# An antibody Fv against PqqD

## The starting design and its footprint

The starting design was an antibody Fv directed at coenzyme PQQ synthesis protein D (PqqD) from *Hazenella coriacea*. All structures and binding outcomes described here were predicted by computer, and none was measured.

Target sequence: MVFSKKKSKQNIFDMIPVLKSEYILQPLPQAPEKLKILLPRKNWIEKLSIRFLKQPKYRTVHLDSLGSFVLKNCEGRYTVAELGEEIKKNFSGDAEPIFPRLIKFLEIVEANGWIYWIERSE

Starting design: VH: QVQLVQSGGEVKKPGASVKVSCKASGYTLTNYYISWVRQAPGQGLEWMGWIDDDIRSIKYAQKVQGRVSMTIDTHTSTANMELRSLRSDDTAVYYCAKGDLLGGFFGGPSDMDVWGQGTTVTVSS VL: DVVMTQSPLSLPVTLGQPASISCRSSQSLLFSKSENLLSWFQQRPGQSPRRLIYKASNRDSGVPDRFSGSGSGTDFTLKISRVEAEDVGVYYCMQYLKSPRTFGGGTKVEIK

The two are predicted to dock like this:
Amino acid sequence: MVFSKKKSKQNIFDMIPVLKSEYILQPLPQAPEKLKILLPRKNWIEKLSIRFLKQPKYRTVHLDSLGSFVLKNCEGRYTVAELGEEIKKNFSGDAEPIFPRLIKFLEIVEANGWIYWIERSE
Amino acid sequence: QVQLVQSGGEVKKPGASVKVSCKASGYTLTNYYISWVRQAPGQGLEWMGWIDDDIRSIKYAQKVQGRVSMTIDTHTSTANMELRSLRSDDTAVYYCAKGDLLGGFFGGPSDMDVWGQGTTVTVSS
Amino acid sequence: DVVMTQSPLSLPVTLGQPASISCRSSQSLLFSKSENLLSWFQQRPGQSPRRLIYKASNRDSGVPDRFSGSGSGTDFTLKISRVEAEDVGVYYCMQYLKSPRTFGGGTKVEIK
């Protein structure tokens, strides 16, 4: 049985990814274009570990240069199409397809709850 | 854990075609490319192209453009490379290798981190 | 195409001594301010290549710490701090910044 994903004919290129405000980007000290993302501990067991076990309030994930650039620019101003063009302006090289990889990255970070989508409407 | 297992060696005449398969175990098509690299006897490595059929992204090296076809079957986790109009200088070991679609986004591995065992193709008259 | 030039082509080394392999590209491999898209591969006799280093200096999981990569822009170096018998083989650099991906000609490491 073949399942078809025909649900959205909306061109994802026109959607605007936005990093949720509880996820914090901070620079990495020895890699000026690279960021880490702070992921809040949210469940009650994790909150207990902060208070009683002195665990950090956030978990961290290190991003590489493209991931850092993309999430830094997920502030509500750029469509996916515009982000892809900004990548081309700011990174050299052409060995890998930018837009398919960008879309896949954004799908993964959305699935992890880091971003949401808005539409550019008038 | 990804492993790449290739089809067996082949002997072909000039002008024939060859199809080399590369089966992945533990492979998921959403995150990886399959690259093809060949090595003529006693020579170095030559990149031939890559494919990820899930996003329909294909690139062939110019030297083999027009003679090569690469496909990937997601249901069997098998990549295939077909080289047509074989010449004696196509005699080589042909390797598949996986690439990381998300290289540069997360701090993970990048291109060609797992290789198949190689498939010897001999083109002789 | 980006031309990758390795030296030396042949490198005889005494067990336990260091080895150094140079790779020069015809164009800068700098992708970003700090990342160079260059990998190093080891091919032991009769085996397929194995990646050792990615992004010029990052060692793959399971690769001994005697292997290190360095360099930026057009000049890159793979170093083996203390050569062991299992390190015999041909070493290749590869750039993956520009299409097509291109390899260096290889450096054959042998024990003397």

Heavy- and light-chain residues carry the prefixes H: and L:, while target residues have none. Numbering is sequential along each chain.

CDR-H3 lay against a largely hydrophobic surface, where H:Leu102, H:Phe105 and H:Phe106 together covered Leu63, Leu66, Phe105, Ile108 and Trp114. CDR-H2 rested on Pro97 and Pro100 and formed a salt bridge with Lys104. In the light chain, CDR-L1 reached from Glu33 and Lys34 to Phe91, CDR-L2 paired with Asp64, and CDR-L3 followed the loop from Gly93 to Glu96. Each variant was built on the best design so far, called the working design, and compared with it.

## Aromatic contacts and a charge pair

The first variant combined H:p.Ser57Arg with H:p.Phe105Leu and was a far poorer predicted binder. H:Ser57 had only grazed Pro97, whereas H:Phe105 had packed against Leu66, Gly67, Arg101 and Phe105 and shared a backbone hydrogen bond with Asp64. The variant could not be placed reliably on the target. Leucine may have been too small to replace the ring, although the new arginine could also have been responsible.

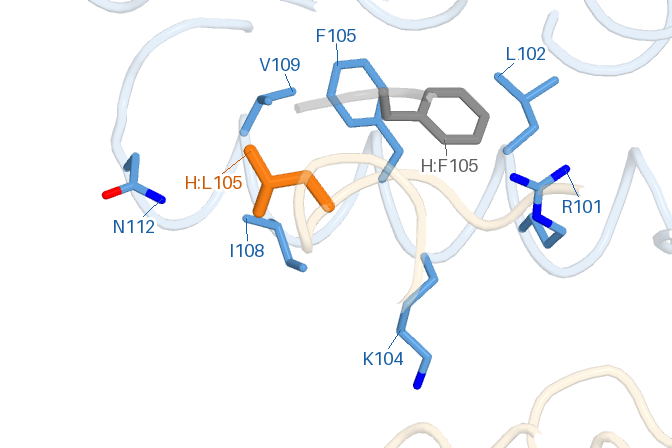
H:p.Phe105Leu is overlaid on the earlier pose near Arg101, Phe105 and Ile108, with the old side chain gray, the new one orange and target residues blue. In every panel, a dashed line is a polar contact in that particular model; the text goes by what most predictions agree on, which may be fewer bonds.

With H:p.Trp50Val and L:p.Glu35Lys, predicted binding was much weaker. H:Trp50 had rested on Pro97, and L:Glu35 had made a salt bridge with Lys34 and a hydrogen bond to Ser65. No trustworthy arrangement of the complex emerged. Removing an aromatic face from the proline and setting lysine against lysine were both plausible causes.

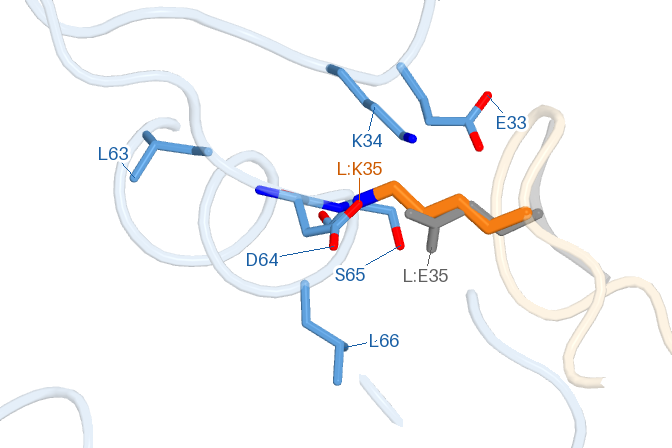
L:p.Glu35Lys is overlaid on the earlier pose beside Glu33, Lys34, Asp64 and Ser65.

## CDR-L1 beside Glu33

The single replacement L:p.Lys33Ser gave a poorer predicted binder. The lysine had lain against Glu33 and hydrogen-bonded to it through the backbone, but serine hardly reached it. In CDR-H3, the backbone bonds from H:Leu101 to Arg101 and from H:Phe105 to Asp64 also disappeared. A long, positive side chain probably suited this acidic neighbour better.

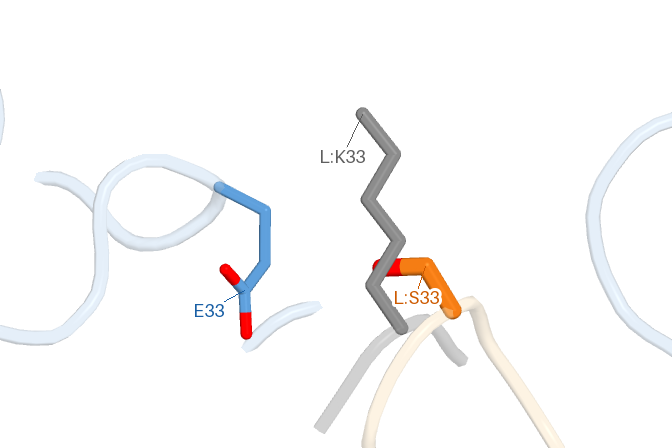
L:p.Lys33Ser is shown with Glu33.

Predicted binding was weaker when H:p.Thr30Trp accompanied L:p.Lys33Tyr. Tyrosine preserved the packing on Glu33 but not the backbone hydrogen bond, and L:Ser32 lost its own bond to that glutamate. In CDR-H1, the threonine had brushed Lys104, while tryptophan found no lasting partner. The result was consistent with a preference for lysine beside Glu33, without isolating it.

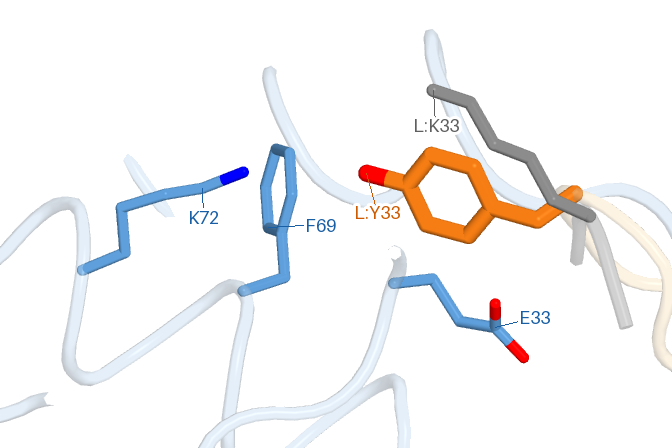
L:p.Lys33Tyr is shown with Glu33, Phe69 and Lys72.

Next door, L:p.Ser32Thr produced a poorer predicted binder. Like serine, threonine hydrogen-bonded to Glu33 and packed against Phe91, so its own contacts did not explain the decline. The added methyl group may have disturbed the loop, since L:Lys33 no longer packed against Glu33, nor L:Glu35 against Lys34. The starting sequence remained the working design.

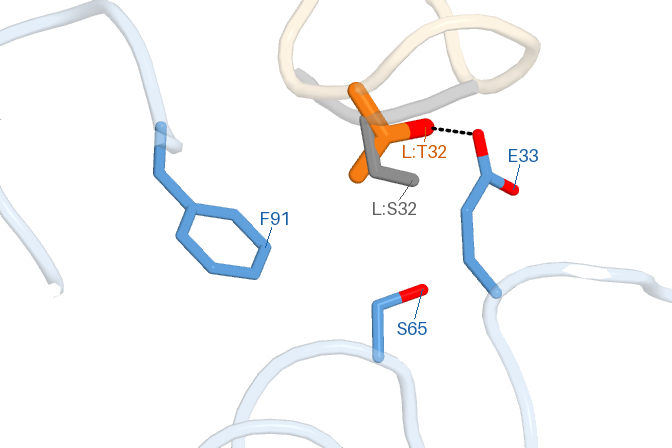
L:p.Ser32Thr appears among Glu33, Ser65 and Phe91.

## Leu66 and the loop from Ser92 to Pro97

The variant carrying H:p.Gly104Met and L:p.Tyr96Ser was a better predicted binder. In CDR-H3, glycine had offered backbone hydrogen bonds to Leu66 and Gly67. Methionine kept only the bond to Leu66 but also laid its flexible, nonpolar side chain against that leucine. In CDR-L3, tyrosine and serine alike merely skimmed Ala95, though neighbouring L:Leu97 gained packing on Ser92. The added hydrophobic contact was a plausible source of the gain, but the replacements were never separated. Both entered the working design.

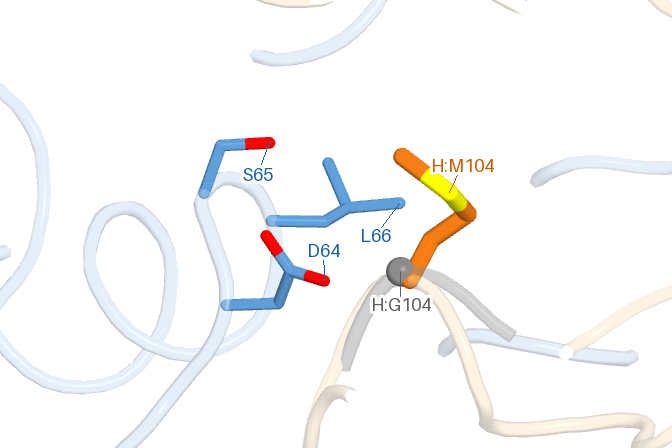
H:p.Gly104Met is shown with Asp64, Ser65 and Leu66.

Adding H:p.Ser57Glu and L:p.Pro100Arg made predicted binding weaker. The glutamate packed on Pro97, which serine had scarcely touched, while neither proline nor arginine in CDR-L3 held a steady contact. Elsewhere, Arg101 lost its contacts with H:Tyr33 and the backbone of H:Leu101. Removing a proline may have loosened CDR-L3, though a cost from the glutamate could not be excluded.

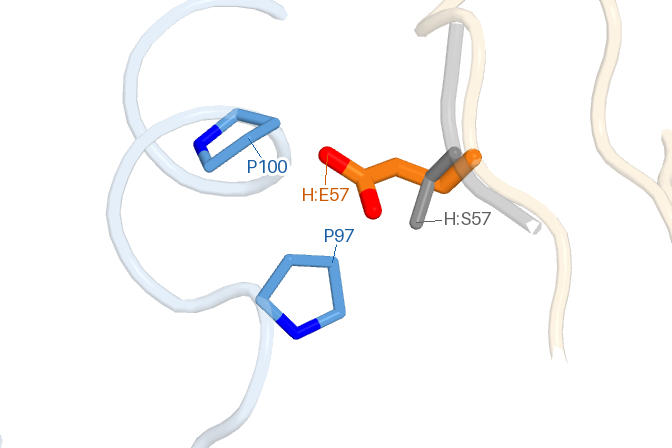
H:p.Ser57Glu appears beside Pro97 and Pro100.

L:p.Leu97Tyr yielded a poorer predicted binder. Leucine had packed against Ser92 and Gly93 while its backbone paired with those of Asp94 and Ala95. Tyrosine stayed on Gly93 and hydrogen-bonded to the backbone of Ser92 and Gly93, but the original pairing was gone. The new bonds apparently did not compensate for the lost main-chain fit between the loops.

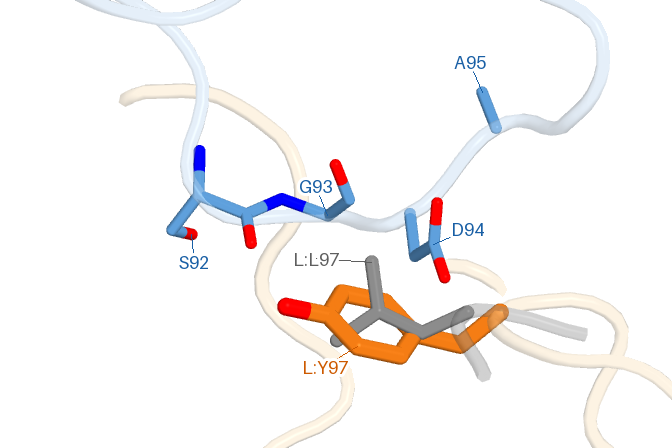
L:p.Leu97Tyr is shown along Ser92, Gly93, Asp94 and Ala95.

## The surfaces around Ile108 and Phe91

Predicted binding became weaker with H:p.Leu102Ser. Leucine had covered Lys104, Phe105 and Ile108 on a target helix, whereas serine made only glancing contact with Ile108. H:Phe106 also lost its packing on that isoleucine. CDR-L1 gained hydrogen bonds, but these seemingly could not offset the loss of nonpolar cover on the helix.

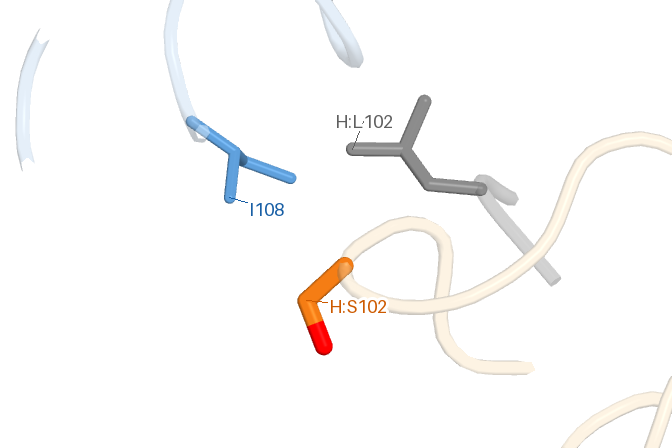
H:p.Leu102Ser is shown near Ile108, with the old binder overlaid on the new pose.

In CDR-L1, L:p.Phe31Val made a far poorer predicted binder. The phenylalanine had spanned Leu66 and Phe91, with its backbone bonded to that of Ser92. With valine, the Fv had no dependable placement. Hydrophobic character alone thus seemed insufficient, probably because a short, branched side chain could not bridge the same distance.

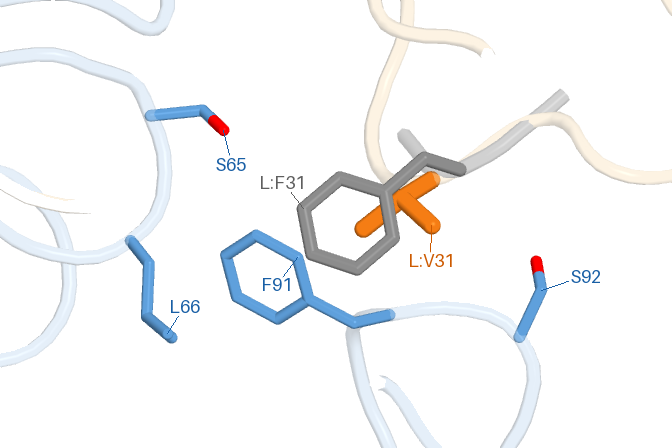
L:p.Phe31Val appears with Ser65, Leu66, Phe91 and Ser92.

After L:p.Ser32Ala, predicted binding was much weaker. Alanine still packed against Phe91 but had no hydroxyl to offer Glu33. Heavy-chain contacts were rearranged too, including loss of the backbone bond between H:Met104 and Leu66. Taken with the threonine variant, this suggested that the position needed both the hydroxyl and the small size of serine.

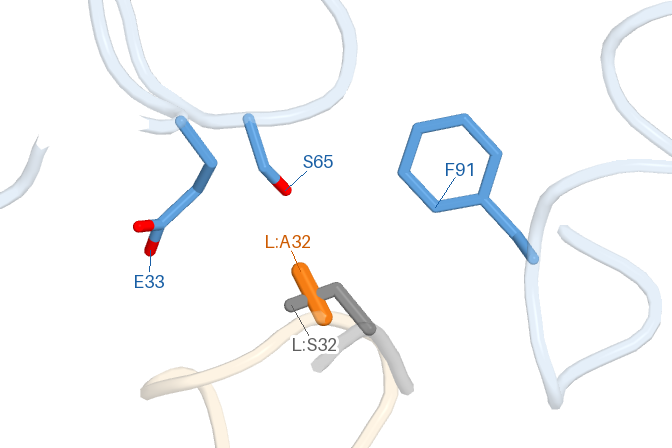
L:p.Ser32Ala is shown with Glu33, Ser65 and Phe91.

Combining L:p.Phe31Ser with L:p.Lys55Tyr gave a much poorer predicted binder. Serine gave up the contacts with Leu66, Phe91 and Ser92 and only brushed Asp94. Tyrosine, lying loosely near Lys34 and Asp64, could not reproduce the lysine's salt bridge to Asp64, and the Fv shifted on the target. The earlier valine result suggested that losing the ring might have been enough, but the lost charge pair may have contributed.

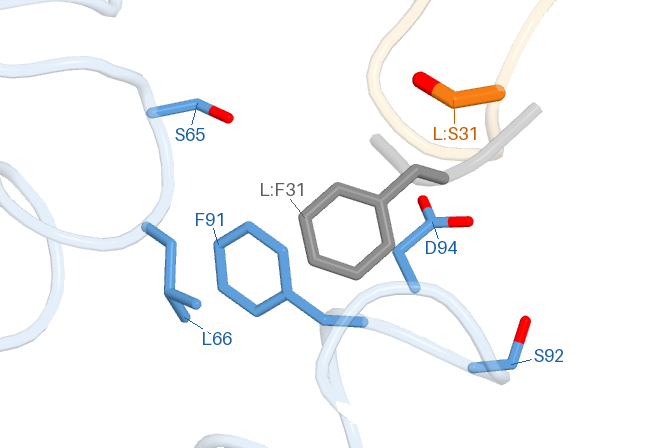
L:p.Phe31Ser is shown with Leu66, Phe91, Ser92 and Asp94.

## From Pro100 to the strand at His62

The pair H:p.Ile55Leu and L:p.Leu30Glu left predicted binding weaker. Isoleucine in CDR-H2 had rested on Pro100, and its isomer leucine kept no stable contact. The light-chain glutamate retained the backbone bond to Ser92, while CDR-H3 lost backbone bonds to Arg101 and Leu66. Side-chain shape may have mattered at Pro100, although the added negative charge was another candidate.

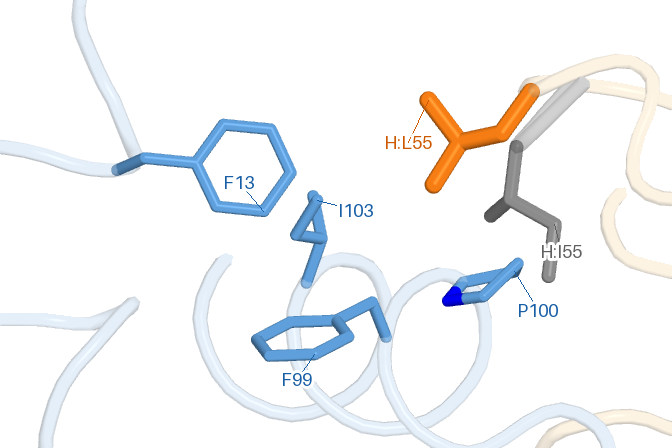
H:p.Ile55Leu is shown near Phe99, Pro100 and Ile103, with the old binder overlaid on the new pose.

A variant with H:p.Phe106Tyr and L:p.Ser99Ile was a far poorer predicted binder. H:Phe106 had nestled among Leu63, Phe105, Ile108, Val109 and Trp114, and of these tyrosine retained only Phe105. Burying a hydroxyl in a nonpolar pocket is costly, which could explain the retreat. However, the isoleucine also lost the backbone bond that L:Ser99 had made to Asp94, so the blame could not be assigned to either alone.

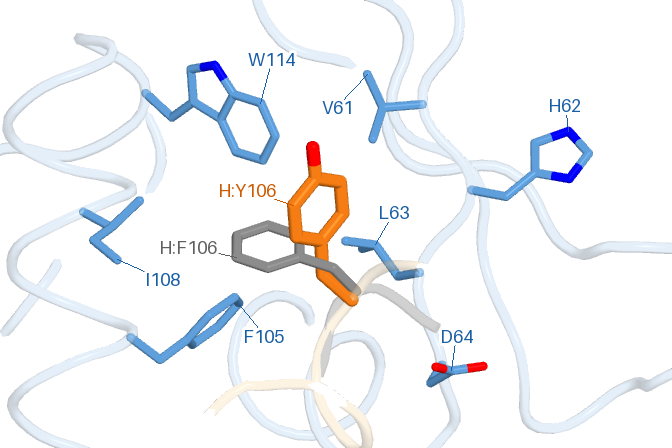
H:p.Phe106Tyr appears among Val61, Leu63, Phe105, Ile108 and Trp114.

With H:p.Gly107Ile, predicted binding was stronger. Glycine had made only a faint contact with Asp64. Isoleucine packed along His62, Leu63 and Asp64 and formed a backbone-to-backbone hydrogen bond with His62. Its β-branched side chain favors an extended conformation, which may have helped CDR-H3 pair with the target strand. H:Met104 gained backbone bonds to Ser65 and Gly67, and H:Phe106 exchanged Ile108 for Val61, although H:Leu101 lost packing on Arg101 and Lys104. The replacement joined the working design.

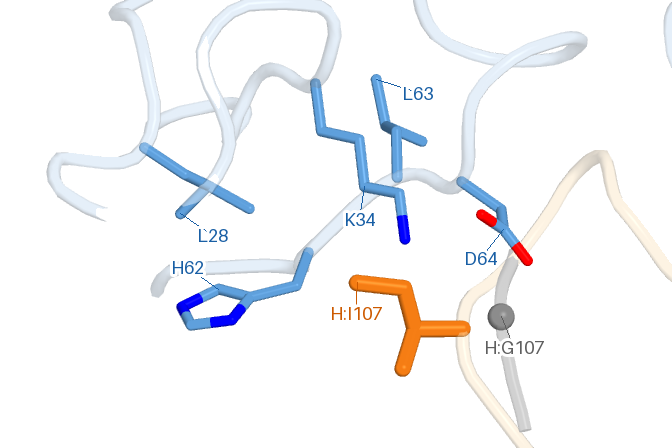
H:p.Gly107Ile is shown along His62, Leu63 and Asp64.

## Aspartates near Lys104 and Arg101

Together, H:p.Asp54Leu and L:p.Leu37Ser made a poorer predicted binder. Leucine in CDR-H2 packed against Lys104 as the aspartate had, but could not form its salt bridge. The light-chain position had no persistent target contact before or after. The lost charge pair was the most direct explanation, though an indirect effect on CDR-L1 remained possible.

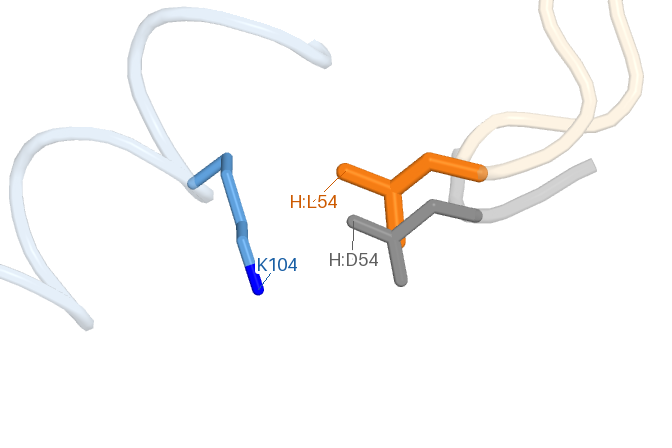
H:p.Asp54Leu is shown with Lys104.

For H:p.Asp100Gln, predicted binding was weaker. Both residues sat at the fringe of Arg101, so direct contacts explained little. H:Leu101 regained its packing on the helix, but H:Met104 lost its backbone bonds to Ser65 and Gly67, and H:Phe105 left Leu102. The aspartate may have supported the shape of CDR-H3 or attracted the arginine from a distance.

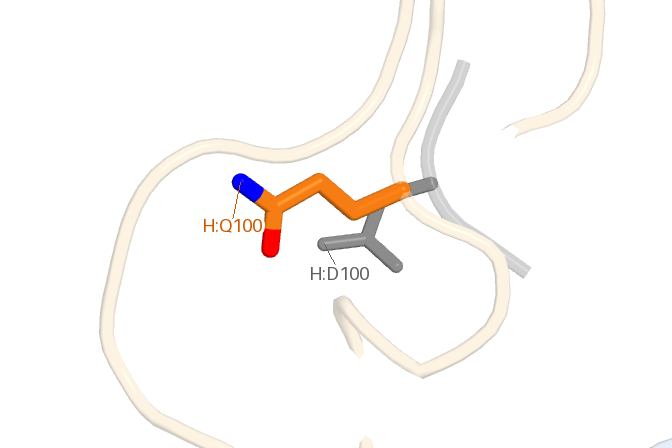
H:p.Asp100Gln is shown with no target residue near enough to be drawn.

## The interface as a whole

The best design carried H:p.Gly104Met, H:p.Gly107Ile and L:p.Tyr96Ser. It was a far better predicted binder than the starting Fv, and its interface was modelled with confidence.

Final design: VH: QVQLVQSGGEVKKPGASVKVSCKASGYTLTNYYISWVRQAPGQGLEWMGWIDDDIRSIKYAQKVQGRVSMTIDTHTSTANMELRSLRSDDTAVYYCAKGDLLGMFFIGPSDMDVWGQGTTVTVSS VL: DVVMTQSPLSLPVTLGQPASISCRSSQSLLFSKSENLLSWFQQRPGQSPRRLIYKASNRDSGVPDRFSGSGSGTDFTLKISRVEAEDVGVYYCMQSLKSPRTFGGGTKVEIK

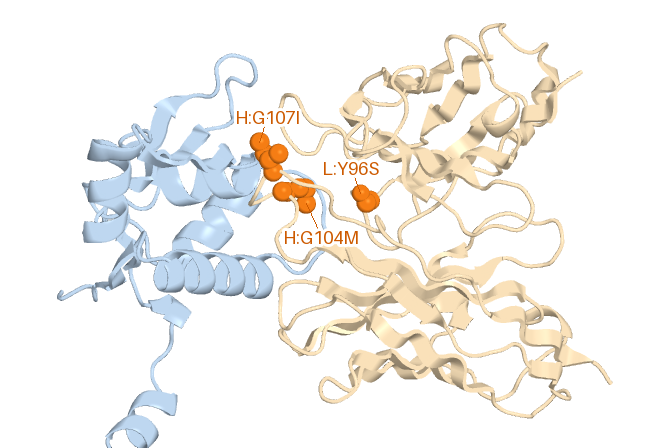
The final complex is shown with the target pale blue, the binder pale orange and the side chains that differ from the start as orange spheres.

The predictions favored a CDR-H3 that combined hydrophobic side chains with backbone pairing. H:Leu102, H:Phe105 and H:Phe106 covered the nonpolar surface around Phe105, H:Met104 lay on Leu66, and H:Ile107 paired with the strand at His62. Both improved variants put a nonpolar side chain in place of a glycine in this loop, though only the isoleucine was tested alone.

In the light chain, they favored an aromatic ring at L:Phe31, a small hydroxyl at L:Ser32, a long positive side chain at L:Lys33, and L:Leu97 with its backbone paired to Asp94 and Ala95. Evidence from paired replacements, which was less certain, supported keeping H:Trp50 and H:Ile55 on the target's prolines, along with the salt bridges from H:Asp54 to Lys104, L:Glu35 to Lys34 and L:Lys55 to Asp64.

The predictions argued against shrinking the hydrophobic anchors, bringing a polar group into the pocket by Trp114, or trading backbone pairing for side-chain hydrogen bonds. They also counselled caution with seemingly mild changes, whether an extra methyl group at L:Ser32 or a neutral amide in place of the barely engaged H:Asp100.